The target was a single-stranded DNA-binding protein from Streptomyces zhihengii: MNDTLVTVVGNVATNVEYRDTAAGGMARFRFAVQSRRWDRTSGNWTDGPTSFYTVFAWRSLAANLAASVSVGEPLVVHGRLKVREEDGDGRRRTYVDIDALAAGHDLTRGTAAFRRAPRPEAQVSARQESADGAEQGDPGVGASSPQPRCNAKS

The starting design was a 92-residue minibinder: MKRRLSSRQRRALAREALARFFAELDGSYSRKAILDALSDGQKYNIDGVSFRISAFEDNGEVFFRFTFEDDGDEPTQWMSLEAAKELIEEAR

Computed backbone of the complex, before any changes:
Amino acid sequence: MNDTLVTVVGNVATNVEYRDTAAGGMARFRFAVQSRRWDRTSGNWTDGPTSFYTVFAWRSLAANLAASVSVGEPLVVHGRLKVREEDGDGRRRTYVDIDALAAGHDLTRGTAAFRRAPRPEAQVSARQESADGAEQGDPGVGASSPQPRCNAKS
Amino acid sequence: MKRRLSSRQRRALAREALARFFAELDGSYSRKAILDALSDGQKYNIDGVSFRISAFEDNGEVFFRFTFEDDGDEPTQWMSLEAAKELIEEAR
Repeated sequence: MNDTLVTVVGNVATNVEYRDTAAGGMARFRFAVQSRRWDRTSGNWTDGPTSFYTVFAWRSLAANLAASVSVGEPLVVHGRLKVREEDGDGRRRTYVDIDALAAGHDLTRGTAAFRRAPRPEAQVSARQESADGAEQGDPGVGASSPQPRCNAKS
Repeated sequence: MKRRLSSRQRRALAREALARFFAELDGSYSRKAILDALSDGQKYNIDGVSFRISAFEDNGEVFFRFTFEDDGDEPTQWMSLEAAKELIEEAR
């Protein structure tokens, strides 16, 4: 499958809608990208076209976006571009969707505080308990162990 | 010496301005009324901050654009009508 990858810079235009699904979380919001253009007649920058996207995010990215981002905030969004058409209300409407692979605050417009998302404690604990019970030194023991091959009885 | 506004400050200014704007429309959220009133934009000065509000439509959805002068070439921030309603009606 040949995906079209894009990176867009703009502002969140809606609240982040978040839903838990059986396949994991999903987040959705509208995203506005305002262009500027030089107006030769006035000698000033002026507004160019505005593009509106629908950003979708899944699983951990969805949860992180829903927890981190509010309407109006500036973001950089990188993801897979899809064009979708819907018929309704007697009109055909075209939406440009982005399935986000990564997103973050646009630091040319402000600052942001980073907080690392924690891993599920139960998973980490279970793994640690297993490792402790098996004594680390074991994976095949051999993991790169020194190999003392030679201690192979020679 | 300009100070950049924080996101919290921008949100508070947007809430105040939108509350004033909708009060002028008698609490109406009519798309036509909003687009007509903001076709040329409206200027606000709140807490010493000047900015402009314009309204746009995309696929039947109304969006407000806030242009704050403290971020250089009139930086832009957007909010849908639905988000604006929620912002005004928060219990805060």

The site lay mainly on the target's strands, where A13, A32, T50 and F52 offered a packing surface, with charged R30 and D47 nearby. The binder met it mostly with its own strands. All structures and binding effects here were computed, not measured, and may be mistaken. Each variant carried one mutation in the template, meaning the best design so far.

## Variant 1: W78F

Set against the starting design, the W78F variant was predicted to bind better. On the binder's fourth strand, W78 had packed against target N11, A13, A32, T50 and F52. Phenylalanine kept those contacts and added Q34, so the smaller ring perhaps settled more comfortably. The mutation was carried forward.

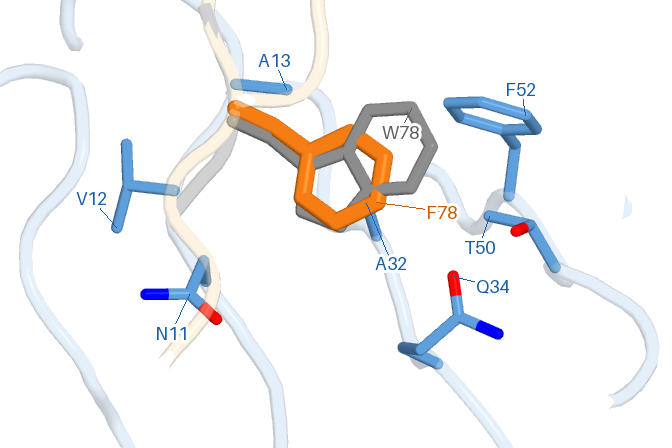
Binder mutation W78F, with the old side chain gray, the new one orange, and target residues including A13, A32, Q34 and F52 blue. In every panel, a dashed line is a polar contact in that particular model; some don't hold up in repeat predictions, and the text doesn't count them.

## Variant 2: R65K

After R65K, the binder was predicted to hold the target more loosely than the template did. On the third strand, R65 had formed a salt bridge with target D47 and a hydrogen bond to Q34. Lysine kept only the salt bridge, suggesting that arginine's broader head mattered for reaching both partners. R65 stayed.

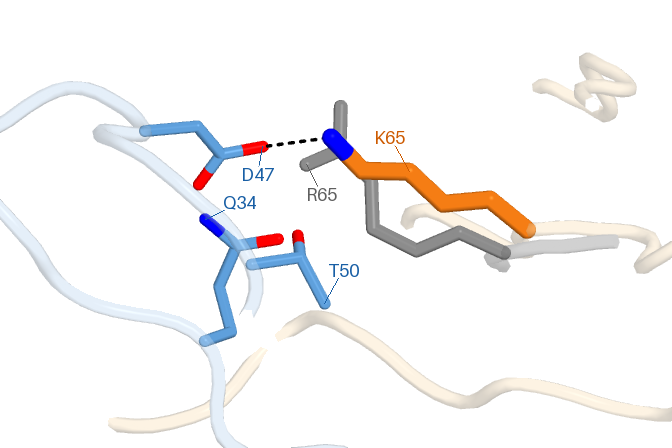
Binder mutation R65K beside target Q34, D47 and T50.

## Variant 3: R11L

With R11L, modelled binding weakened. Binder R11, in the first helix, had made no lasting target contact, and leucine merely grazed target V71. Elsewhere, binder F78 lost its packing on target F52, which may explain the decline. The mutation was dropped.

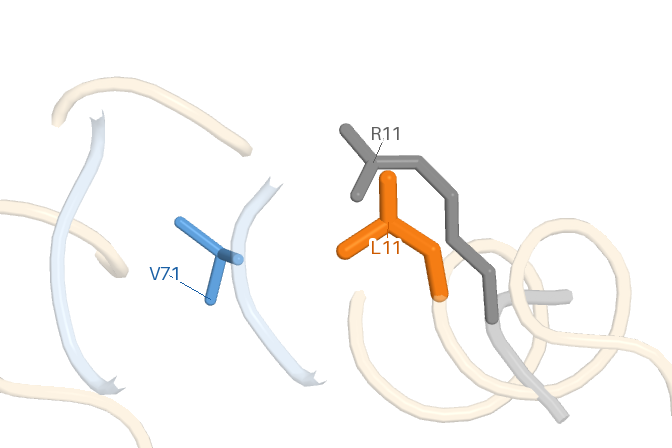
Binder mutation R11L near target V71.

## Variant 4: A83V

Following A83V, the complex was predicted to be more stable. In the third helix, alanine had touched target V71, while valine reached T14 as well, its extra methyl groups plausibly filling spare room. Binder E74 also gained contact with target R109. V83 joined the template.

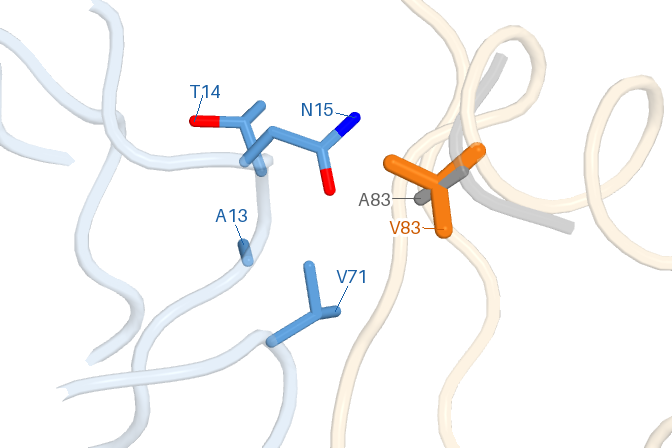
Binder mutation A83V beside target A13, T14, N15 and V71.

## Variant 5: N59E

For the N59E variant, computed affinity declined. From a binder loop, N59 had packed on target R93 and Y95, hydrogen bonded to R93 through its own backbone, and bonded to the backbone of T94. Glutamate kept the Y95 contact and gained a salt bridge to target R30, which apparently did not repay the lost bonds. N59 stayed.

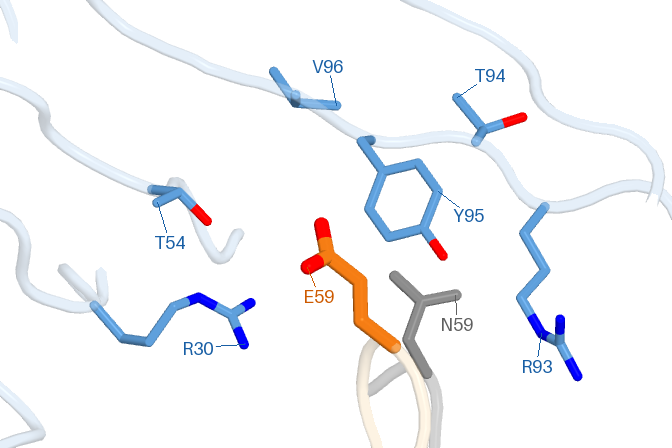
Binder mutation N59E with target R30, R93, T94 and Y95.

## Variant 6: S7R

Predicted affinity for the S7R variant stayed about the same. Serine, in the first helix, had no persistent target contact, whereas arginine packed against target E73 and formed a salt bridge with it. Exposed charge pairs often gain little because water competes for both partners. The template was unchanged.

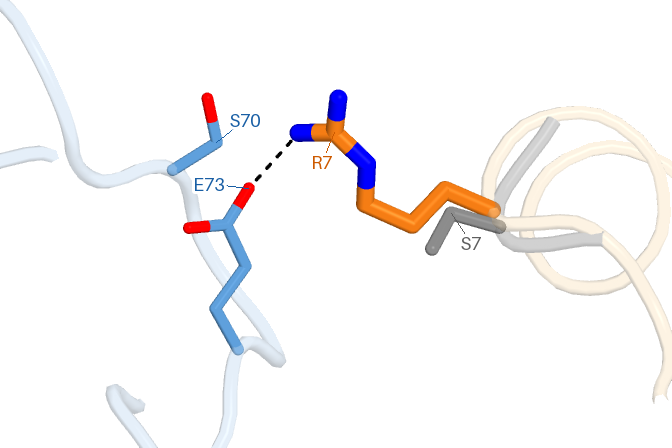
Binder mutation S7R near target S70 and E73.

## Variant 7: S80Y

Compared with the template, the S80Y variant was predicted to bind far worse. On the fourth strand, S80 had shared a backbone-to-backbone hydrogen bond with target A13. With tyrosine, the binder could not be placed reliably, so its contacts were unknown. The bulky ring may have prevented that close approach. S80 stayed.

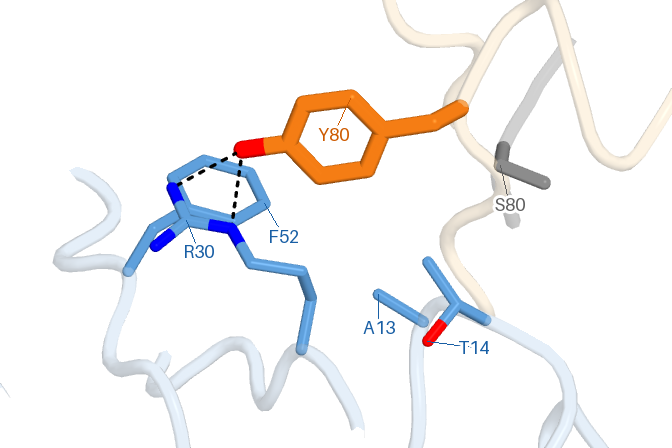
Binder mutation S80Y with target A13, T14, R30 and F52.

## Variant 8: T67R

After T67R, the binder was expected to grip more tightly than the template. Threonine, on the third strand, had not engaged the target consistently. The longer arginine formed a salt bridge with target D47. That gain seemingly outweighed both the nearby like charge of target R36 and the loss of binder E74's contact with target R109. R67 was carried forward.

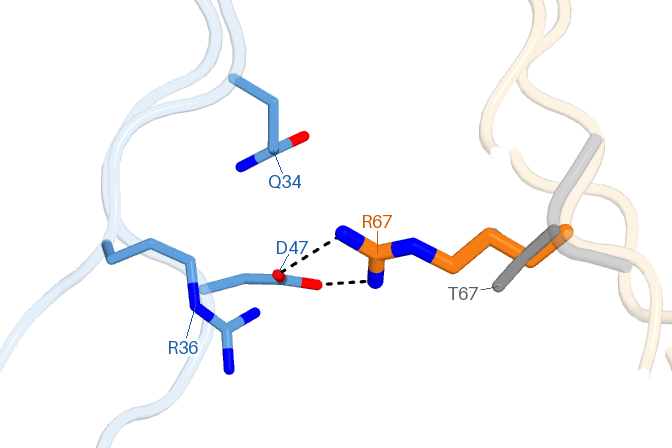
Binder mutation T67R beside target Q34, R36 and D47.

## Variant 9: T76P

With T76P, predicted binding held steady. On the fourth strand, T76's backbone had hydrogen bonded to target N11. Proline lost that bond and packed on target Q34. Binder D73 and P75 picked up contacts with target R109, and binder Q77 bonded to the backbone of target G72. Gains and losses may have cancelled, and T76 stayed.

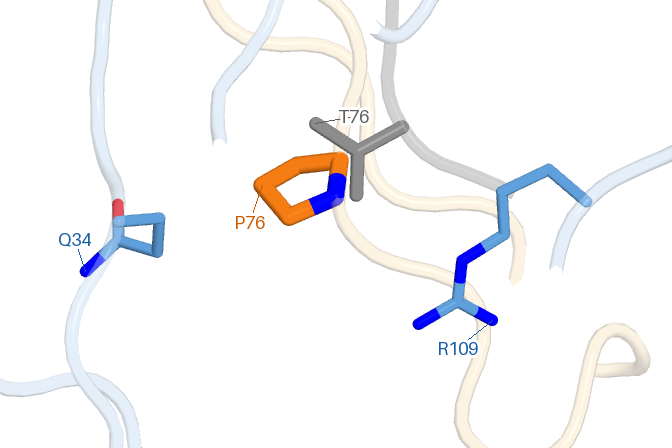
Binder mutation T76P with target Q34 and R109.

## Variant 10: R67P

Following R67P, the modelled complex was less stable. Proline escaped arginine's proximity to target R36 but gave up the D47 salt bridge and made no sustained contact. Lacking a backbone NH, it may also have disturbed the binder's third strand. R67 stayed.

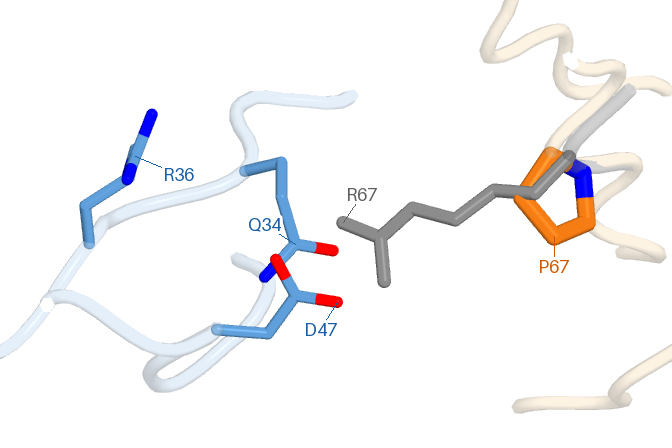
Binder mutation R67P near target Q34, R36 and D47.

## Variant 11: S7R

For S7R, now on the template containing R67, computed affinity held steady. Where serine had made no stable contact, arginine again paired with target E73, and again brought no clear benefit. It was not kept.

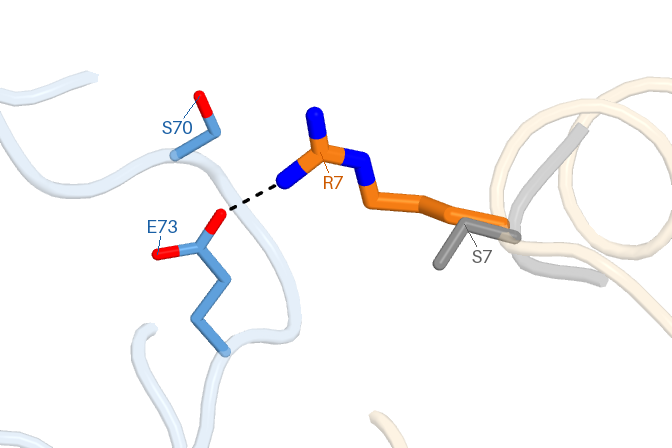
Binder mutation S7R with target S70 and E73.

## Variant 12: D58Q

Predicted affinity for the D58Q variant fell sharply. On the second strand, D58 had formed a salt bridge with target R30 and packed on F52. Neutral glutamine kept only the packing, and renewed contact between binder E74 and target R109 did not compensate. The negative charge appeared crucial, and D58 stayed.

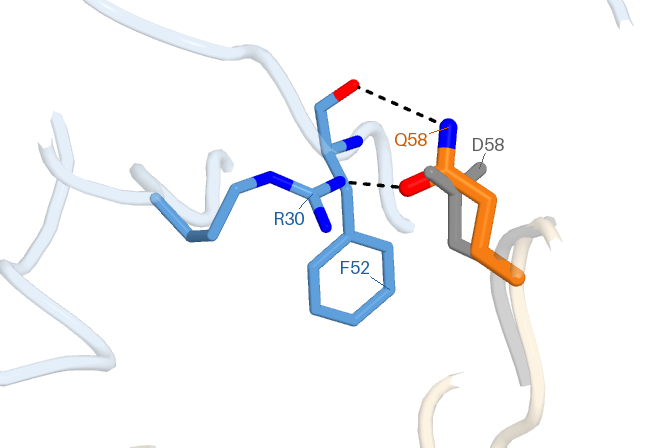
Binder mutation D58Q beside target R30 and F52.

## Variant 13: R31V

Set against the template, the R31V variant was indistinguishable in predicted binding. Neither side chain at this position in the second helix engaged the target, which probably explains the indifference. The template was unchanged.

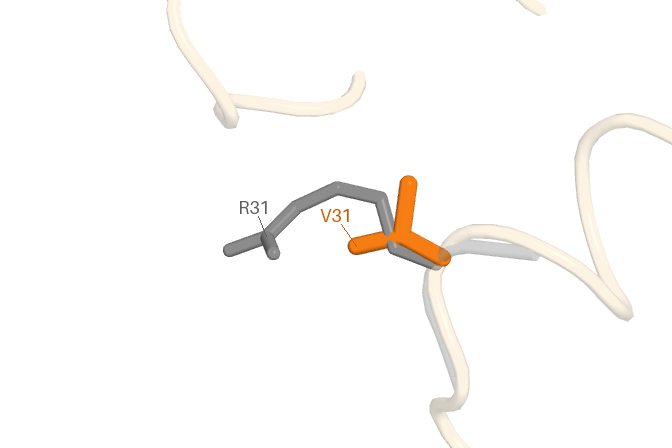
Binder mutation R31V, with no target residue close enough to draw.

## Variant 14: E86R

After E86R, the binder was predicted to hold on about as tightly as the template. In the third helix, E86 had hydrogen bonded to target N15, which arginine only brushed. Binder R67 also no longer lay close to target R36. Either the bond mattered little or reduced repulsion offset its loss. E86 stayed.

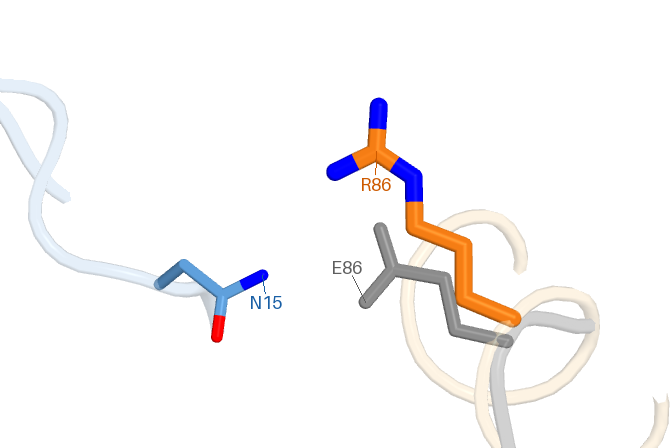
Binder mutation E86R beside target N15.

## Variant 15: Q42E

With Q42E, computed binding was essentially unchanged. Neither glutamine nor glutamate on the first strand kept contact with the target, so the added charge had no evident partner there. It was not kept.

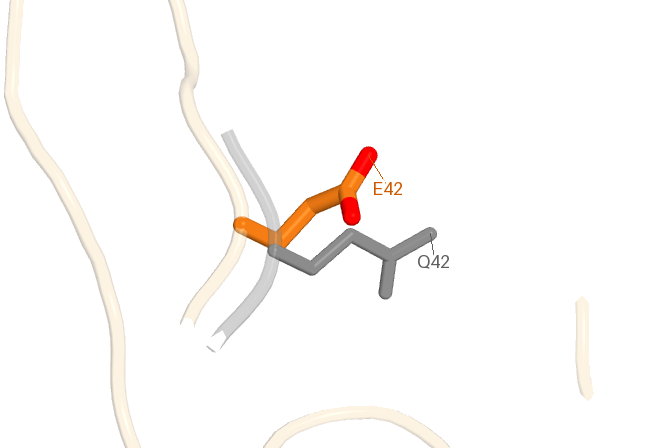
Binder mutation Q42E, with no target residue near enough to show.

## Variant 16: F78V

Following F78V, the complex was predicted to be far less stable. F78 had packed on target A13, A32, T50 and F52, but valine reached only A32 and F52. Binder P75 gained contact with target R109, yet the short side chain probably left the patch underfilled. F78 stayed.

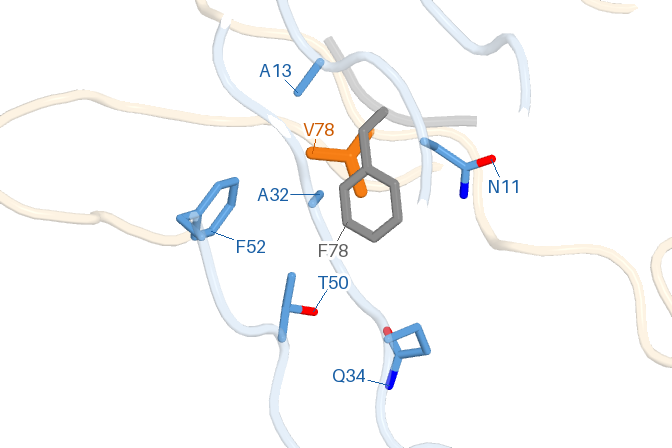
Binder mutation F78V among target N11, A13, A32, Q34, T50 and F52.

## The resulting design

The best design combined W78F, A83V and T67R, and was predicted to bind far better than the start, with a confidently modelled interface.

Its sequence was: MKRRLSSRQRRALAREALARFFAELDGSYSRKAILDALSDGQKYNIDGVSFRISAFEDNGEVFFRFRFEDDGDEPTQFMSLEVAKELIEEAR

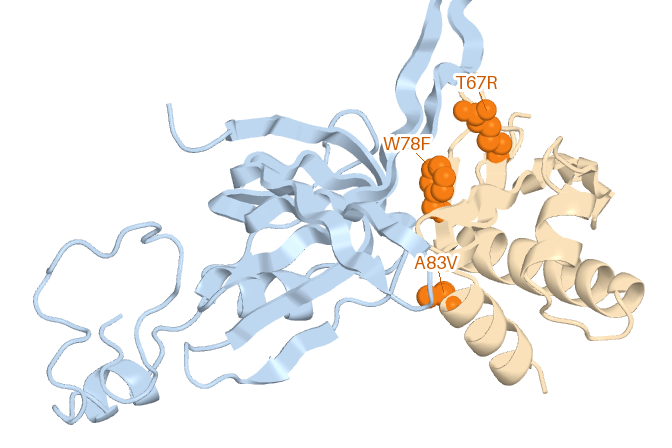
The final complex, with the target pale blue, the binder pale orange and the side chains that differ from the start as orange spheres.

The predictions favored an aromatic ring at binder position 78 over target A13, A32, T50 and F52, with phenylalanine ahead of tryptophan and valine far behind. Binder F56 and F63 also packed on this surface, though neither was varied. Position 83 preferred valine to alanine against target T14 and V71.

Around that packing, the predictions favored an acidic side chain at 58 for target R30, arginines at 65 and 67 for target D47, asparagine at 59 against target R93 to Y95, and a small serine at 80 where the backbones met. Changes at binder 7, 31, 42, 76 and 86 made little difference. They argued against leucine at 11, glutamate at 59, lysine at 65 and proline at 67, and most strongly against neutralizing 58, shrinking 78 to valine or putting a bulky ring at 80.